Designing a minibinder for an iron-sulfur cluster assembly accessory protein

How can a small protein cover an oily patch bordered by positive charges? That is the problem at this site on an iron-sulfur cluster assembly accessory protein from Myxococcota. Nonpolar side chains gain from being shielded from water, while the lysines and arginine beside them are costly to bury.

Target sequence: MANQDQTPTPPPVPTPAPATPAPAISKREVEITAAAAAEIIRQREKRGTPGSRIRVGVRGGGCTGFTYVFEWADEVRKTDKEFTAHGASIVVDPKSLVFLGGMQLDFVRNIMGHGFKFNNPNAKGECGCGESVQF

Starting binder, 67 residues: QPPRYTKEEAQEEMFDHMMDMKAADPGISFRTMWNILEEFEKMKGDDFIKYFHYDPFIREFRRKLAQ

Folding the sequences together gives this model.
């Protein structure tokens, strides 16, 4: 069998591991940035509820997309999935976690304003009102 | 280094999602849980059934539940 010519290449960035083909399924993980956690803690203290978590979820479905749920959770069901980082916790129900797995909750502050931000790699777009997300 | 995904790893994540959904709603049917996973994959533009078929998938999930 003749040669396969191996042309010299520039120094590579780290080689990505090869992946066996498989459906892309959301990980059962949600990330909280240090900035988001700090803001959750600050608001929790102002609210006077030191044990509270943030509930993150989606509601709706079908062809029009989903709306984010983002609210205080003073009580947590034992079937909720809890994610804790930097001293703050969020809870996500199992159905929502199918769609939200792999997302990051951030908090941003800039001259245009400040607020919590969802970085969801599974989201393909949002409606113009910002209340809906399509996956 | 990015995580590696195999068919087996994807199946395990799907089973973990289904276990959580079942715990939260004991009356949920296997078909409903499958449809939720399939809906997510369709919205991402992936053909879920290329990799998994209902009957063998649910048979394996039932085996996991019996443990």
């Amino acid at each position: 069998m003749a040669n396969q010519d191996q042309t010299p290449t520039p120094p590579p960035v780290p080689t990505p591991a090869p992946a066996t083909p498989a459906p892309a399924i959301s990980k059962r993980e949600v990330e909280i940035t240090a900035a988001a956690a700090a803001e959750i803690i600050r608001q929790r203290e102002k609210r006077g509820t030191p044990g509270s978590r943030i509930r993150v979820g989606v509601r709706g479905g079908g062809c029009t997309g989903f709306t984010y749920v983002f609210e205080w959770a003073d009580e947590v069901r034992k079937t909720d999935k809890e994610f804790t980082a930097h001293g703050a916790s969020i809870v996500v129900d199992p159905k929502s976690l199918v769609f939200l797995g792999g997302m990051q909750l951030d908090f941003v502050r800039n001259i245009m304003g400040h607020g919590f931000k969802f970085n969801n790699p599974n989201a393909k777009g949002e409606c113009g009102c910002g209340e809906s997300v399509q996956f | 280094q990015p995580p590696r995904y195999t068919k087996e790893e994807a199946q395990e994540e799907m089973f973990d999602h289904m276990m959580d959904m079942k715990a939260a709603d004991p009356g949920i049917s296997f078909r409903t849980m499958w449809n939720i996973l399939e809906e997510f994959e369709k919205m991402k533009g992936d053909d879920f059934i290329k990799y998994f078929h209902y009957d063998p998938f649910i048979r394996e999930f039932r085996r996991k539940l019996a443990q």

All structures and outcomes here are computed, and none has experimental confirmation. Each candidate is made from the best design so far and compared with it, and every edit is to the binder.

Do D25E and T32E together reduce the binder's affinity for the target?

Result: No, predicted affinity increases. Neither loop residue D25 nor T32 in helix 2 has a lasting target contact, but both new glutamates form salt bridges with target K95. The binder shifts, bringing its E13 against target R28 while its D16 loses a salt bridge to that arginine. Charge pairing at K95 probably explains the gain, though neither edit is tested alone. Both are carried forward.

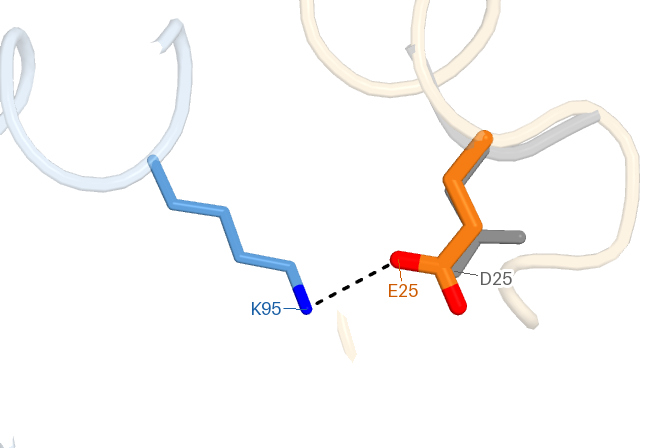
D25E beside target K95, with the old side chain gray, the new one orange and the target blue. Here and below, any dashes link polar atoms that lie close in one sampled model; the text follows the consensus of the predictions, so the two can differ.

Is E25D with I36Y a neutral change as far as binding goes?

Result: No, it is predicted to be very detrimental. Binder I36, in helix 2, rests against target K95, V98 and F99, and the candidate cannot be placed reliably on the target. Tyrosine may crowd that patch, or the shorter aspartate may fall short of K95.

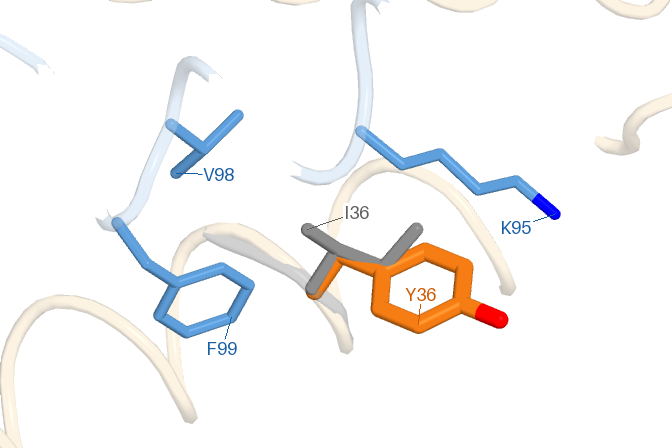
I36Y overlaid on the earlier pose, with target K95, V98 and F99.

What do I36F and M43Q do to affinity for the target?

Result: They lower predicted affinity sharply. Both original helix 2 residues touch target F99, and binder M43 also meets target F135. With the edits, no dependable binding arrangement emerges. A bulky ring at 36 or a polar amide at 43 could each disturb this nonpolar contact.

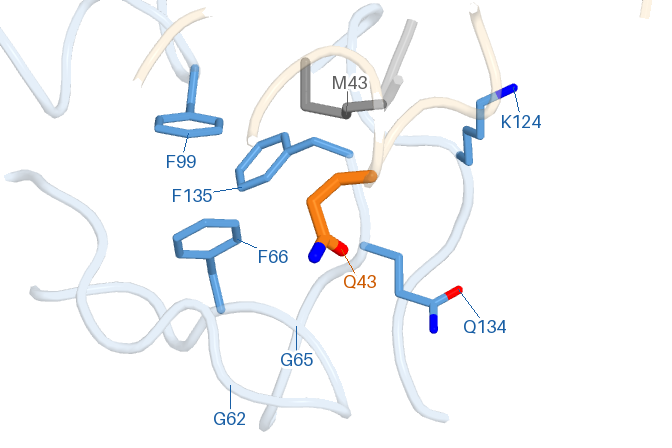
M43Q among target residues including F66, F99 and F135.

Would the candidate with H17N and E25D bind better or worse than the best design so far?

Result: Far worse, in the prediction. Binder H17, in helix 1, lies against target R28, L97 and V98, while binder E25 pairs with target K95. Both replacements are smaller and may lack the reach, but the candidate's position is too uncertain to tell which matters.

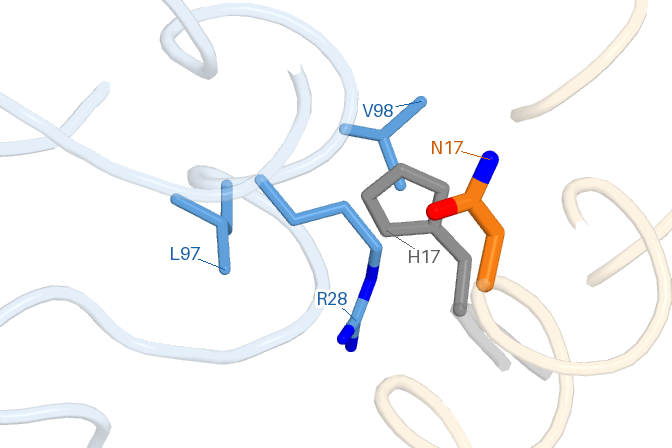
H17N overlaid on the earlier pose, with target R28, L97 and V98.

What is the verdict on D16E?

Result: Beneficial for predicted binding. This helix 1 position touches target R28 before and after, so its own contacts do not explain the gain. Elsewhere, binder K44 gains contact with target F99 and a hydrogen bond to the V98 backbone. Binder M43 trades target F135 for F66, while binder I36 and F40 lose target F99 and N122, respectively. The benefit may come from this resettling of helix 2. D16E is kept.

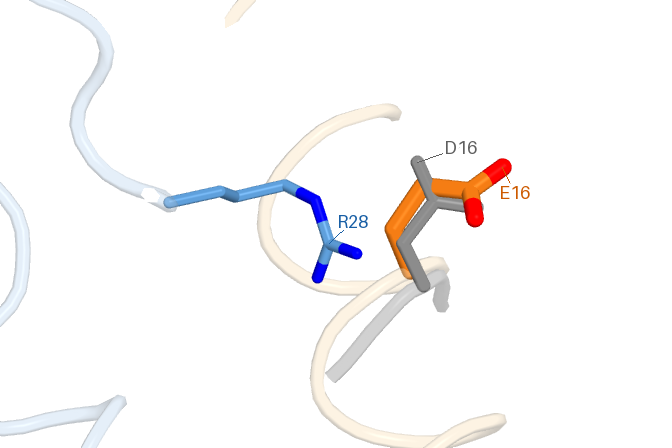
D16E beside target R28.

Does K44Q compromise binding?

Result: Yes, predicted binding suffers badly. Binder K44, in helix 2, hydrogen-bonds to the target backbone at V98 and G101 and lies against F99 and M103, while its own backbone bonds to target N120. The glutamine version finds no convincing fit, perhaps because it lacks lysine's reach and charged tip.

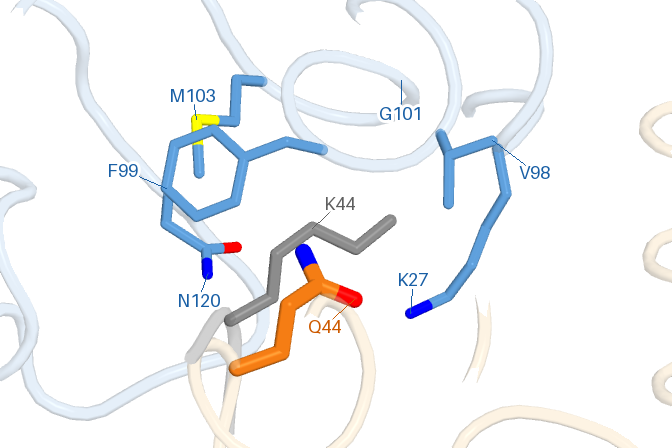
K44Q overlaid on the earlier pose, with target residues including V98, F99 and G101.

Does A24I reduce affinity for the target?

Result: Yes, computed affinity decreases. Binder A24, in helix 1, nestles against target T79 and P94. With isoleucine, the binder sits differently and position 24 has no stable partner, suggesting too little room for a branched side chain.

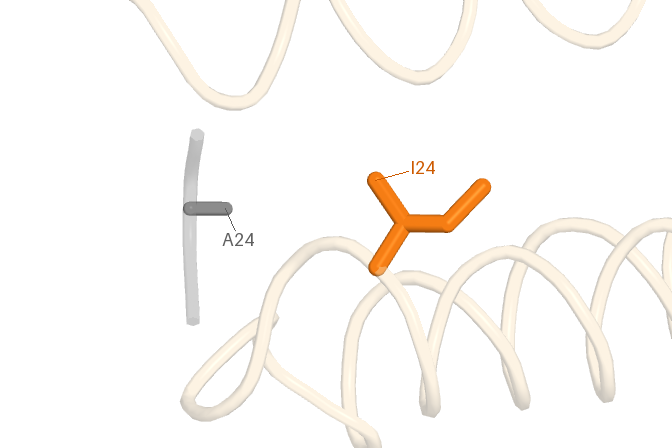
A24I in overlay, with no target residue near enough to draw.

Is R4V neutral for binding?

Result: No, it is predicted to be detrimental. Binder R4, in the opening loop, touches target N122. Valine holds no consistent contact, and the binder docks another way. It may be too short to span that gap.

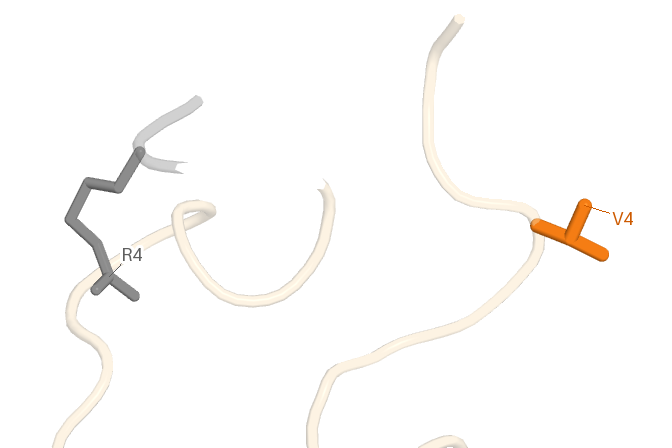
R4V in overlay, showing only the binder.

What do E13F and D47P do to affinity?

Result: They greatly lower modelled affinity. Binder E13, in helix 1, hydrogen-bonds to the backbone of target K27 and leans on K27 and R28, whereas binder loop residue D47 has no regular partner. The candidate has no trustworthy placement. Phenylalanine cannot make that hydrogen bond, and proline could distort the loop, so either may contribute.

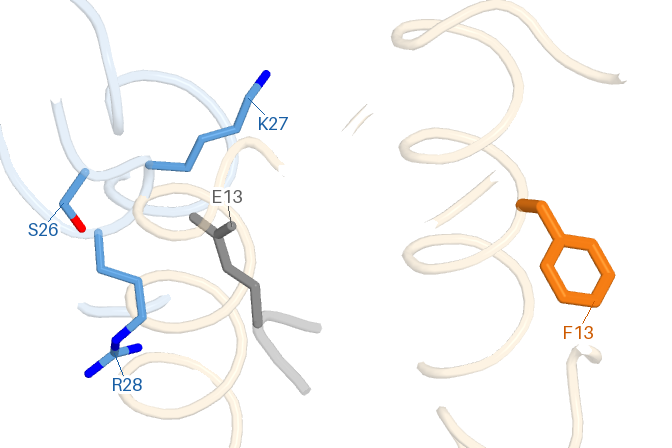
E13F overlaid on the earlier pose, with target S26, K27 and R28.

Would the K44E candidate bind better or worse than the best design so far?

Result: It is expected to bind far worse. Binder K44 sits near target K27, so reversing its charge could relieve repulsion, yet no reliable complex emerges. Glutamate cannot donate hydrogen bonds to backbone carbonyls. Taken with K44Q, this suggests that lysine's bonding and packing outweigh the nearby like charge.

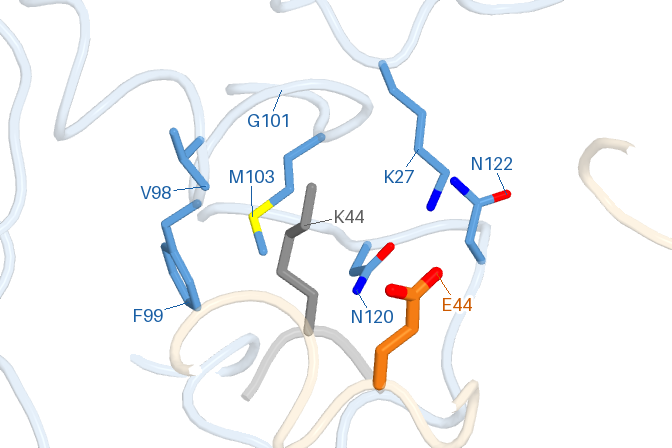
K44E overlaid on the earlier pose, with target residues including K27, V98 and G101.

And the verdict on E13Y?

Result: Detrimental to predicted binding. The binder adopts another orientation, in which tyrosine keeps none of glutamate's contacts with target K27 and R28. A large neutral ring probably suits that positive stretch less well than an acid.

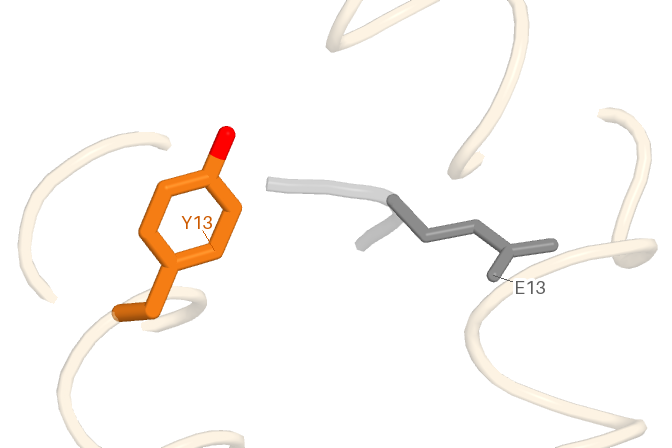
E13Y in overlay, with no target residue in drawing range.

Do A24I and D46N together compromise binding?

Result: Yes, modelled binding weakens. The binder relocates, with position 24 leaving target T79 and P94, and loop position 46 losing its salt bridge to target K27. Asparagine has no charge to offer that lysine, but A24I is already unfavorable alone, so the effect of D46N remains unclear.

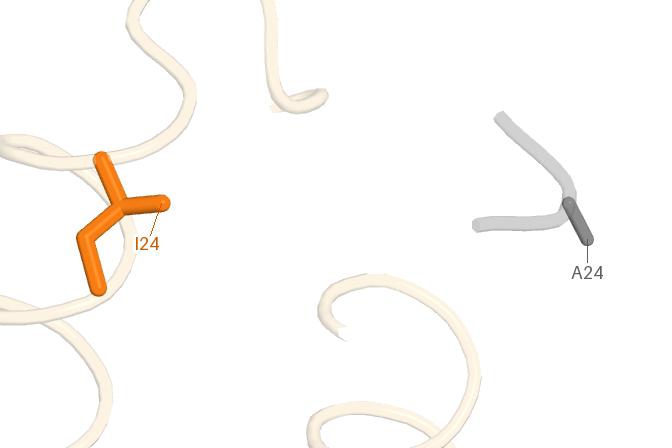
A24I in overlay for this candidate, showing only the binder.

What does A23L do to affinity?

Result: It lowers predicted affinity steeply. Alanine and leucine both merely graze target T79 from helix 1, so the local contact explains little. The binder shifts, bringing its I36 and E39 onto target F99 and its M43 onto target F135. Meanwhile, binder K44 loses target F99 and its hydrogen bonds to the V98 and G101 backbone, which plausibly outweighs those gains.

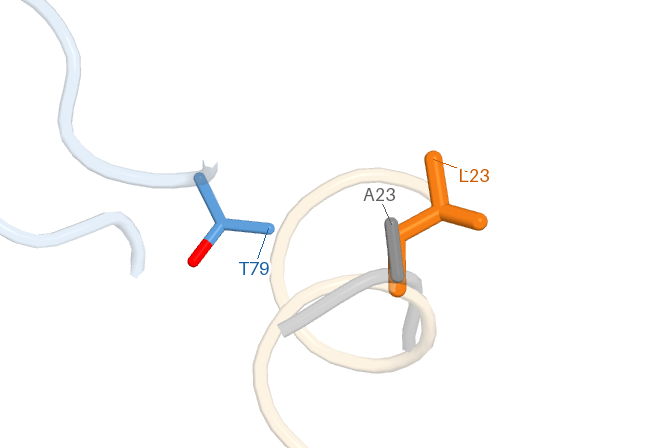
A23L beside target T79.

Is E13K a neutral change for binding?

Result: No, the prediction is strongly unfavorable. Where glutamate meets target K27 and R28, lysine would add another positive charge, and the candidate cannot be positioned with any certainty. Repulsion could explain why the penalty exceeds that of tyrosine alone.

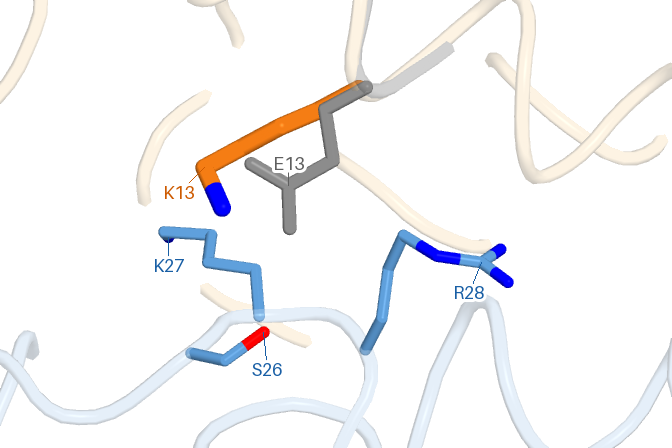
E13K overlaid on the earlier pose, with target S26, K27 and R28.

What happens to affinity with I28E?

Result: Computed affinity falls a long way. Binder loop residue I28 only brushes target K95. Glutamate finds no lasting partner, and the binder lies differently on the target. So faint an original contact hardly explains the loss, though isoleucine may help support the binder's own loop.

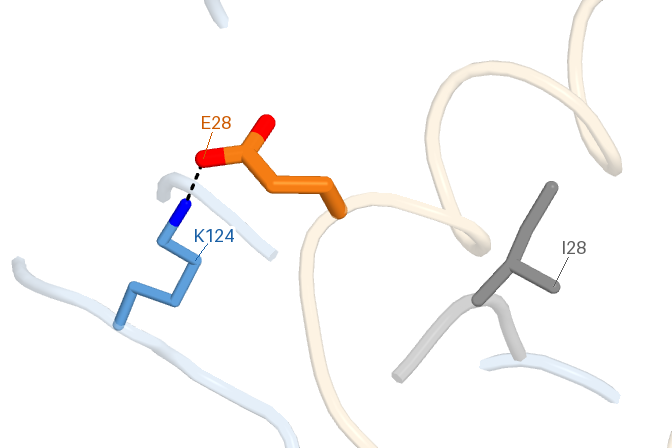
I28E in overlay, with target K124.

Would the F40R candidate bind better or worse than the best design so far?

Result: Far better, in the prediction. Binder F40, in helix 2, contacts target V58, V98 and F99. Arginine retains V98 and F99, presumably through its hydrocarbon stem. Binder I36 and E39 gain contact with target F99, binder L37 leaves target V98, and binder K44 moves a hydrogen bond from the backbone of V98 to that of F99. A23L brings the same I36 and E39 contacts, so the advantage may lie in gaining them while K44 stays engaged. F40R is kept.

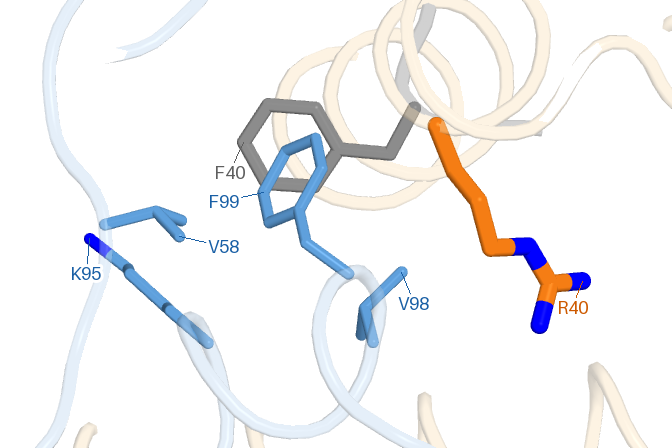
F40R with target V58, K95, V98 and F99.

The best design overall carries D16E, D25E, T32E and F40R. Its interface is modelled with confidence, and it is predicted to bind far better than the starting binder.

Final sequence: QPPRYTKEEAQEEMFEHMMDMKAAEPGISFREMWNILEEREKMKGDDFIKYFHYDPFIREFRRKLAQ

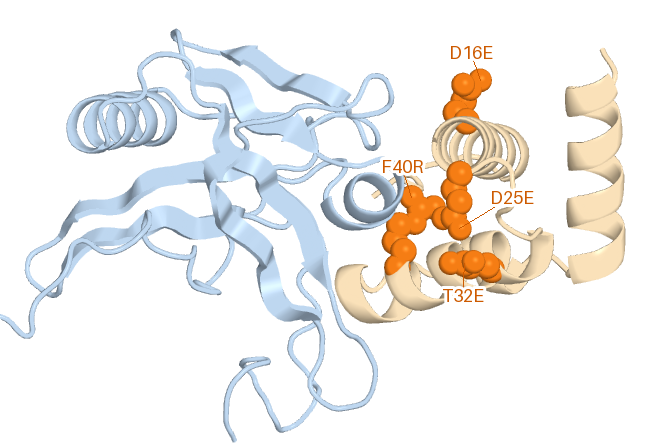
The whole final complex, with the target pale blue, the binder pale orange and side chains that differ from the start as orange spheres.

What does this target want from a binder?

The predictions favor acids placed to meet its positive border: binder E13 and E16 by target R28, D20 paired with target R28 and K81, E25 and E32 with target K95, and D46 with target K27. Within that border, binder H17, M21, I36 and M43 supply packing along target P94 to F99, though none is tested singly. The predictions also prefer arginine to phenylalanine at binder position 40, lysine at 44 for reaching the target backbone, and small alanines at 23 and 24.

On the binder, they disfavor larger side chains at 23 or 24, tyrosine or lysine at 13, glutamine or glutamate at 44, and valine at 4. Glutamate at 28 also fares poorly, so a nearby target lysine is not reason enough to add an acid. Aromatic rings at 36 and asparagine at 17 look risky too, although that evidence comes only from paired edits.